The target was a DUF771 domain-containing protein.

Target sequence: MIELLNLDVLNNIIDSRILMNSPQNKEDELTAWWDIEDLKRECKKGNQWCIDMLNYPPFKNELTKLKIVYYPKHNREGYSMVAKQMKQWLIENHSIIRESASIFRTS

Starting minibinder sequence: SVSDEEMGEAFERAYPAQLEAKATGDDSKLKAVVREIKKASPEDQKKYFIYILTEAYFGVKNAESEKAREDYLDFAIAFAKEMNAPN

In silico complex, binder last:
């Protein structure tokens, strides 16, 4: 089991070097900002799945570093995302997000 | 069950251990980190593996120099090899 997962994640690293995708194309279709409802719609996932994904530390560190996601400071604040960059990030990292989903759902 | 903090700490130990192994030829610190991970349940070993390789993946993707990119790639390969090695 671990050996099969080892190959999938490693292949994602290798594939990201070989199969680089073009950046965004359809700027007129995006709003400037997404909230969590926009993310839920884009991912076709529930509220908790999206929150778990955003707070999974390798993703949180990445999204914060790139200034794509702004995390709430208080429990009742919402999430804010740069829509164009977040959509592109989801597209570029689809495979690693899918592979990580079984893990980040436990936090 | 393993926590995000435990997985993060394992990454913070493993990455410098591989840099040392690359520089000196001595991979004993990397093997020690992997040995500790392998004491965990199969489910937790999977969590460590995906967490740590995801960090390497973003390290490669966001590298600001060719050396940094090569270091993260070398780490990903070496860590995966040690995790897959026989006990």
């Amino acid at each position: 089991m671990i050996e099969l997962l080892n190959l999938d994640v490693l292949n994602n690293i290798i594939d990201s070097r070989i199969l680089m995708n073009s950046p965004q194309n359809k700027e007129d279709e995006l709003t400037a900002w997404w909230d969590i409802e926009d993310l839920k719609r884009e991912c076709k996932k529930g509220n908790q799945w999206c929150i778990d994904m955003l707070n999974y530390p390798p993703f949180k560190n990445e999204l914060t570093k790139l200034k794509i996601v702004y995390y709430p400071k208080h429990n009742r604040e919402g999430y804010s995302m740069v829509a164009k960059q977040m959509k592109q990030w989801l597209i570029e990292n689809h495979s690693i997000i899918r592979e990580s989903a079984s893990i980040f759902r436990t936090s | 069950s393993v926590s995000d903090e435990e997985m993060g700490e394992a990454f913070e130990r493993a990455y410098p251990a591989q840099l040392e192994a690359k520089a000196t030829g001595d991979d004993s610190k990397l093997k020690a980190v992997v040995r500790e991970i392998k004491k965990a349940s199969p489910e937790d070993q999977k969590k460590y593996f995906i967490y740590i390789l995801t960090e390497a993946y973003f390290g490669v993707k966001n590298a600001e120099s060719e050396k940094a990119r090569e270091d993260y790639l070398d780490f990903a390969i070496a860590f995966a090899k040690e995790m897959n090695a026989p006990n």

All structures and effects described here were computed, and none was confirmed by experiment.

The first mutant carried Y57V. Binder Y57, on helix 3, lay against target N12, I13, S16 and I96 and hydrogen-bonded to N93. After Y57V, the binder was predicted to bind far more loosely than the starting design, which remained the incumbent. No reliable pose emerged. Valine was probably too short to span these target residues, and it lacks a hydroxyl.

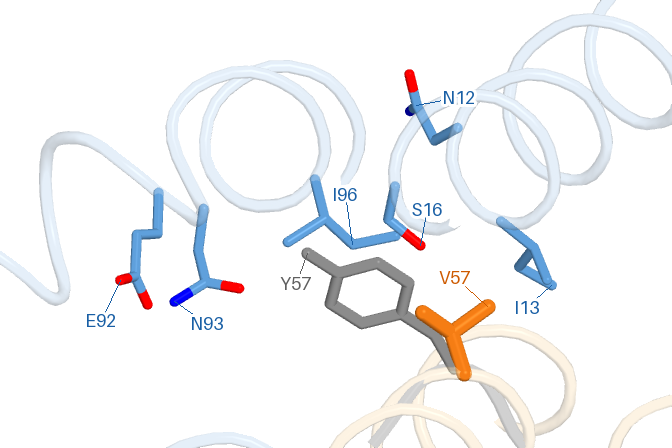
Y57V laid onto the earlier pose near target N12, I13, N93 and I96, with the old side chain gray, the new one orange and target residues blue. In every panel, a dashed line is a polar contact in that particular model; the text follows the consensus of the predictions, so the two can differ.

Next came I50L, F58M and N84E. On helix 3, binder I50 touched target S100 and I103, and F58 nestled among target P58, F59, E62 and W89. On helix 4, N84 hydrogen-bonded to target N6. The predicted effect on binding was strongly negative. The complex could not be placed with confidence, and no single substitution could be blamed.

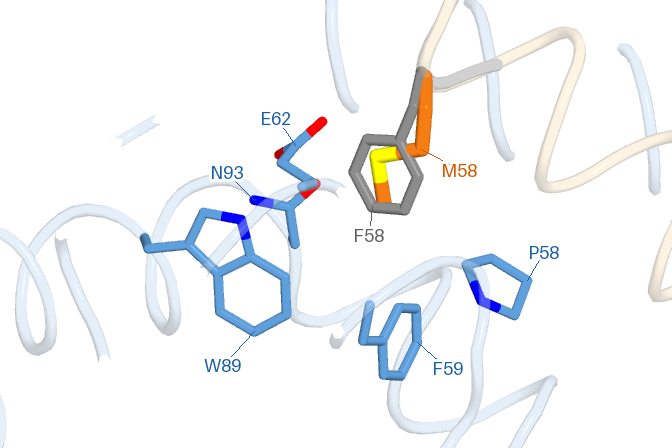
F58M with target P58, F59, E62 and W89.

D4N altered a helix 1 residue that rested on target P57. With D4N, predicted affinity rose, and this mutant became the incumbent. Asparagine kept the same contact, so the benefit may have come from removing a charge beside the nonpolar proline ring.

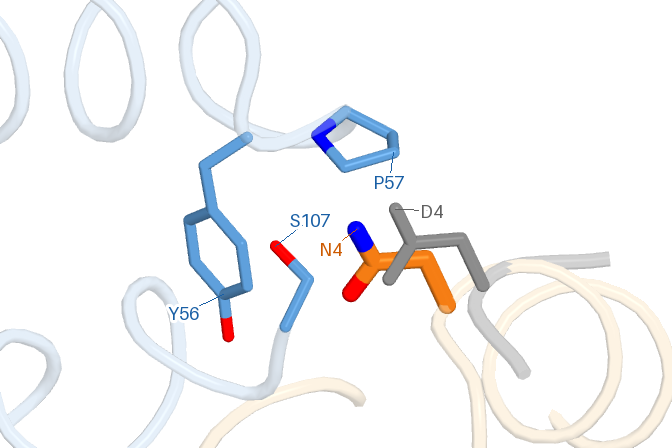
D4N with target Y56 and P57.

N4S then replaced that asparagine, which lay against target P57. The model indicated impaired binding, and N4 stayed. Serine still reached P57, but perhaps covered less of it.

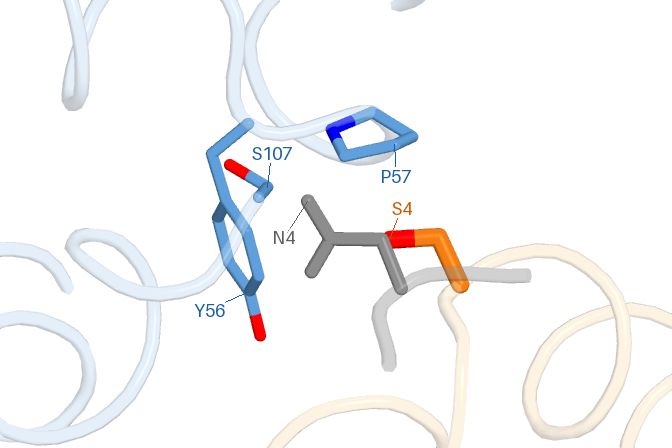
N4S with target Y56 and P57.

K47S was paired with F58L. Binder K47, on helix 3, leaned on target I103, while F58 met target P58, F59, E62 and W89. Under this pair, the modelled interface became much weaker. S47 still touched I103, and binder I50 gained target E99, but L58 kept only P58 and E62. Losing the target's aromatic F59 and W89 was a plausible cause, although K47S could have contributed.

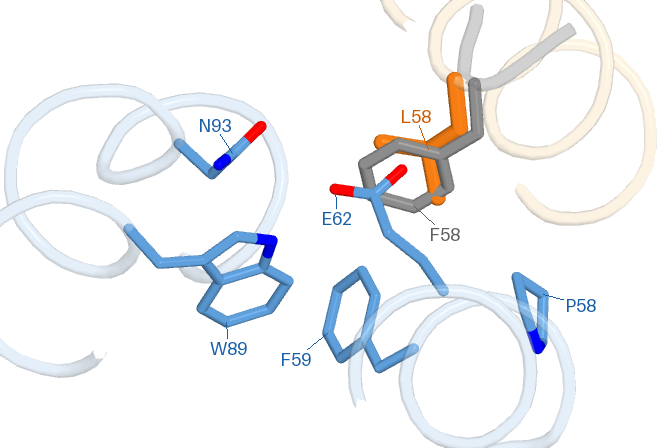
F58L with target P58, F59, E62 and W89.

F58W alone enlarged the ring held by target P58, F59, E62 and W89. In this mutant, interaction with the target was predicted to be heavily disfavoured. There was no dependable pose to inspect, but the indole may have been too bulky for the site.

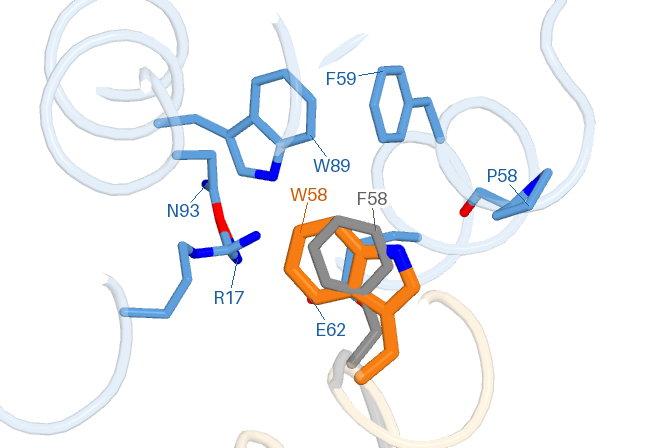
F58W with target P58, F59, E62 and W89.

Y51E changed a helix 3 tyrosine that covered target Y56, P57 and P58. After Y51E, the binder was expected to bind much more loosely, and its placement became uncertain. A charged carboxylate was probably a poor replacement for a ring on this largely nonpolar patch.

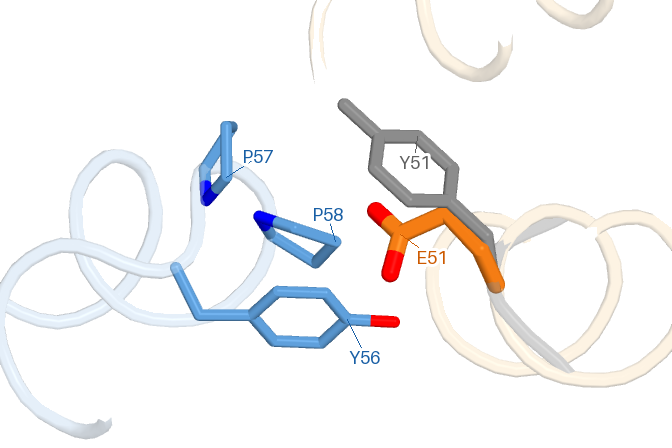
Y51E laid onto the earlier pose beside target Y56, P57 and P58.

Another mutant combined F58L with A80M. Binder F58 sat against target P58, F59, E62 and W89, whereas A80, on helix 4, had no consistent partner. The computed effect on binding was sharply negative, with no trustworthy pose. Both mutants containing L58 had fared badly, which cast suspicion on the leucine without isolating it.

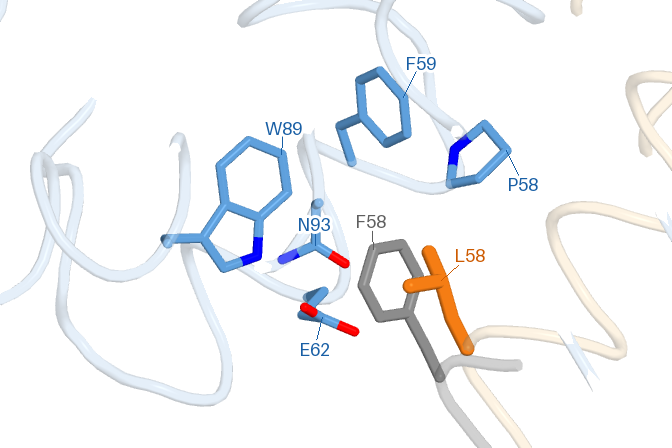
F58L with target P58, F59, E62 and W89.

N4Y, F49Y and E55Q were made together. Binder N4 touched target P57, and on helix 3, F49 touched target L5 and E55 touched target P58. With these substitutions, predicted affinity rose, and all three passed into the incumbent. Y4 reached Y56 as well as P57, Y49 only grazed L7 and L10, and Q55 stayed on P58, while binder T54 lost target F59. Wider ring contact at position 4 or less charge beside P58 could have helped, but the credit could not be divided.

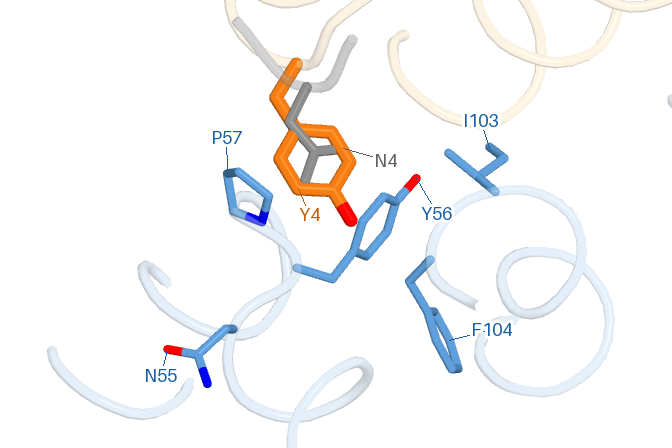
N4Y with target Y56, P57 and F104.

F58V shortened the binder side chain lying among target P58, F59, E62 and W89. The model reported impaired binding. V58 retained only E62, suggesting that valine left the hydrophobic site underfilled. Binder K61 also traded its salt bridge with target E92 for a hydrogen bond to N93, and binder A80 lost a contact it had acquired with target L10.

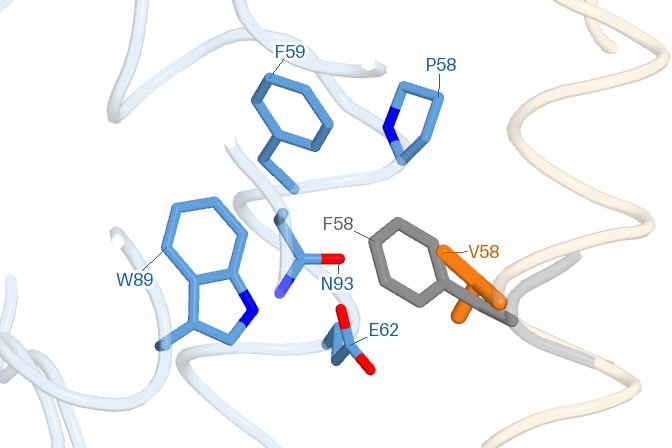
F58V with target P58, F59, E62 and W89.

Y4R, L53D and Y57F followed. Binder Y4 lay on target Y56 and P57, and L53, on helix 3, on target V9, L10 and I13. Y57 touched target N12, I13 and I96 and hydrogen-bonded to N93. Under these substitutions, the predicted interface became far weaker. The pose shifted, D53 found no lasting partner, and F57 kept only I96. R4 stayed on P57 and hydrogen-bonded to the backbone of target N55 and F104. Binder A76 and A80 lost target I13 and L10, while binder M7 and F58 gained target I103 and N93. An aspartate facing aliphatic side chains was probably costly, though it was never tested alone.

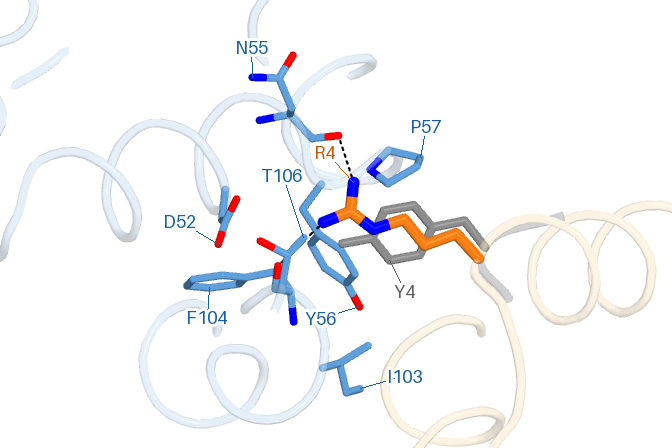
Y4R with target N55, Y56, P57 and F104.

N84Y replaced a binder residue that by then only brushed target E3. In this mutant, the modelled interaction was essentially unaffected, and the incumbent stood. Y84 reached target M1 and L5, but contacts on that probably flexible terminus seemed to count for little.

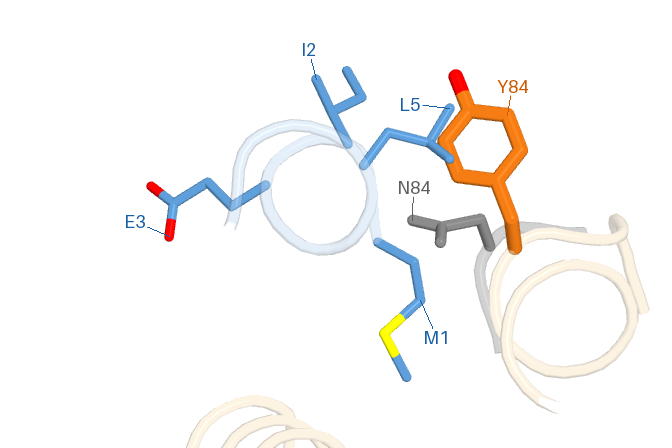
N84Y with target M1, E3 and L5.

Y4W came with Y57T. Binder Y4 covered target Y56 and P57, and Y57 spanned target N12, I13, N93 and I96. After these substitutions, the binder was predicted to bind more loosely. W4 added target N55 and F104, but T57 merely skimmed I96. Binder M7 gained target I103, F58 exchanged target W89 for N93, and A76 lost target I13. Shortening Y57 was the likelier cause, given the earlier Y57V result.

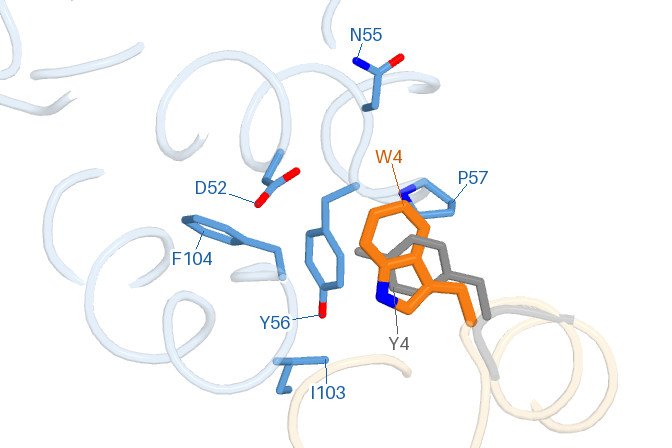
Y4W with target N55, Y56, P57 and F104.

Y4R was then made by itself, replacing the ring on target Y56 and P57. Its predicted effect on binding was strongly negative. R4 kept P57 and again hydrogen-bonded to the backbone of N55 and F104, while binder T54 and F58 gained target F59 and N93. These additions apparently did not offset losing Y56 and bringing a charge to the patch. Y4R could therefore account for much of the earlier triple mutant's decline.

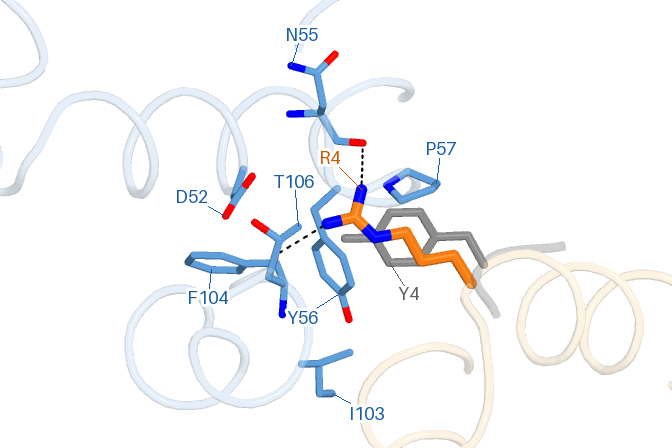
Y4R with target N55, Y56, P57 and F104.

F58W was next joined by K61Y. Binder F58 contacted target P58, F59, E62 and W89, and K61, on helix 3, formed salt bridges with target E62 and E92. With this pair, computed affinity fell steeply, and no credible pose was found. F58W alone had done likewise, so the cost of removing the lysine's charge remained unknown.

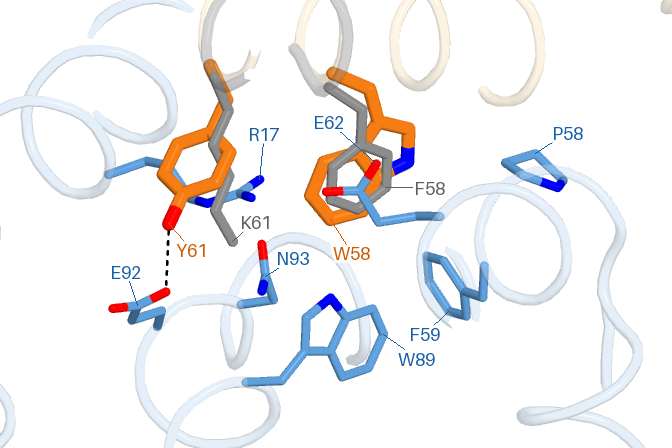
F58W and K61Y with target F59, E62, W89 and E92.

K46Y and L73T were tried together. Binder K46, on helix 3, had no regular partner in the incumbent, and L73, on helix 4, grazed target I13. The model indicated roughly unaltered binding, and neither was kept. Y46 brushed target I2, L4, E99 and S102, and T73 still grazed I13. Both positions appeared peripheral.

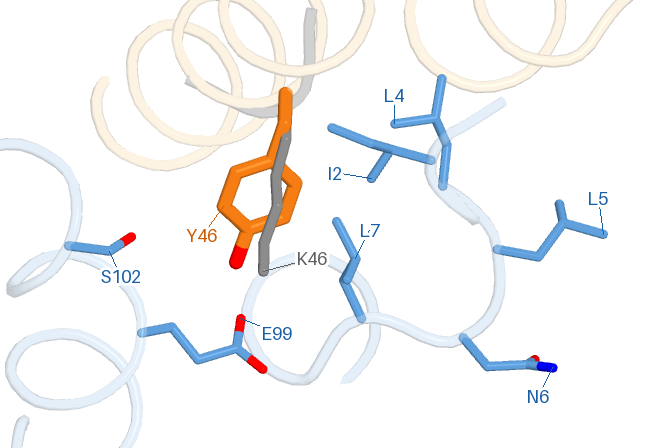
K46Y with target I2, L4, E99 and S102.

Y4F, P42L and K61R formed another mutant. Binder Y4 rested on target Y56 and P57, P42 on helix 3 touched target I2, and K61 paired with target E62 and E92. Under these substitutions, the predicted interface was neither clearly stronger nor weaker, and the incumbent was retained. F4 kept the tyrosine's contacts, L42 lost I2, and R61 paired with E92 and hydrogen-bonded to target N93. Unless opposing effects cancelled, the hydroxyl at position 4 was dispensable and either basic residue served at 61.

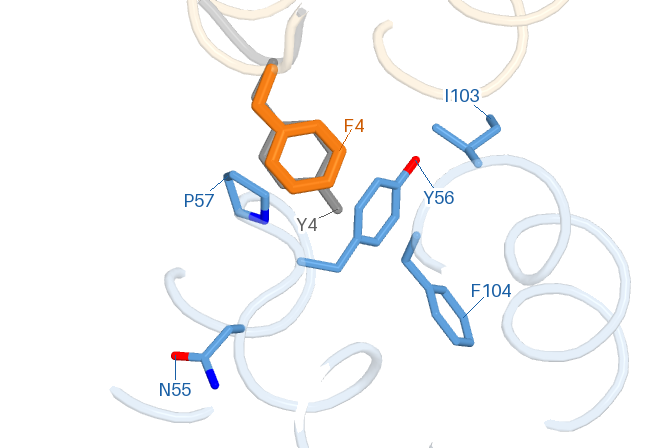
Y4F with target Y56, P57 and F104.

Y49V was combined with N62G, both on helix 3. Binder Y49 lightly touched target L7 and L10, and N62 hydrogen-bonded to target E62. In this mutant, interaction with the target was predicted to be favoured, and it became the incumbent. V49 only brushed L7, G62 grazed target K65, and binder F58 gained target N93. Smaller side chains may have let the helix settle better, but the contacts offered no clear explanation.

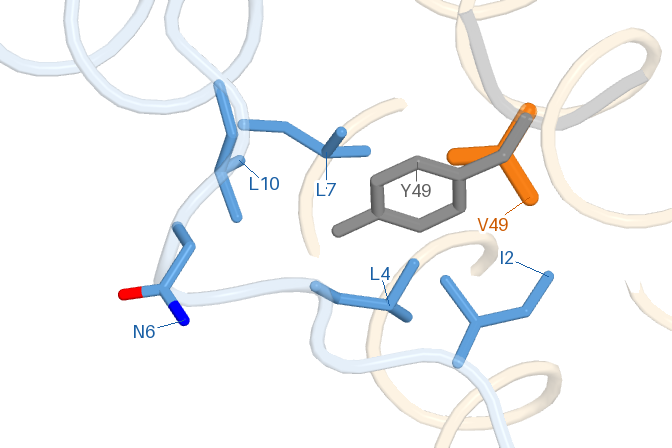
Y49V with target L7 and L10.

This mutant was the best design overall. It differed from the start by D4Y, F49V, E55Q and N62G, and was predicted to bind far better, with a confidently modelled interface.

Final sequence: SVSYEEMGEAFERAYPAQLEAKATGDDSKLKAVVREIKKASPEDQKKYVIYILTQAYFGVKGAESEKAREDYLDFAIAFAKEMNAPN

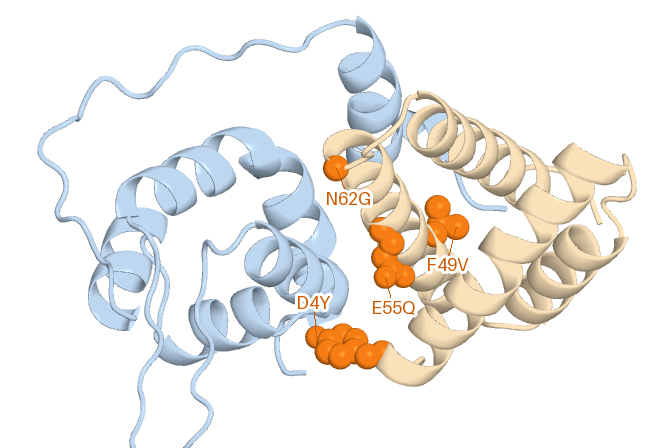
The final complex, with the target pale blue, the binder pale orange and side chains that differ from the start as orange spheres.

Overall, the predictions favoured aromatic rings on the binder's helix 3: phenylalanine at 58 against target P58, F59 and W89, tyrosine at 57 across target N12, I13 and I96, and tyrosine at 51 over target Y56, P57 and P58. At binder position 4, they favoured an uncharged residue beside target Y56 and P57, with tyrosine and phenylalanine apparently comparable.

Less directly, they supported binder I50 against target I103, L53 against target V9, L10 and I13, and a basic residue at 61 facing target E92. The best design also had neutral Q55 and small residues at 49 and 62, though none was tested alone.

The predictions argued against shrinking or enlarging binder F58, shortening Y57, and placing charges at 4, 51 or probably 53. Extra contacts near the target's N-terminus brought no predicted gain.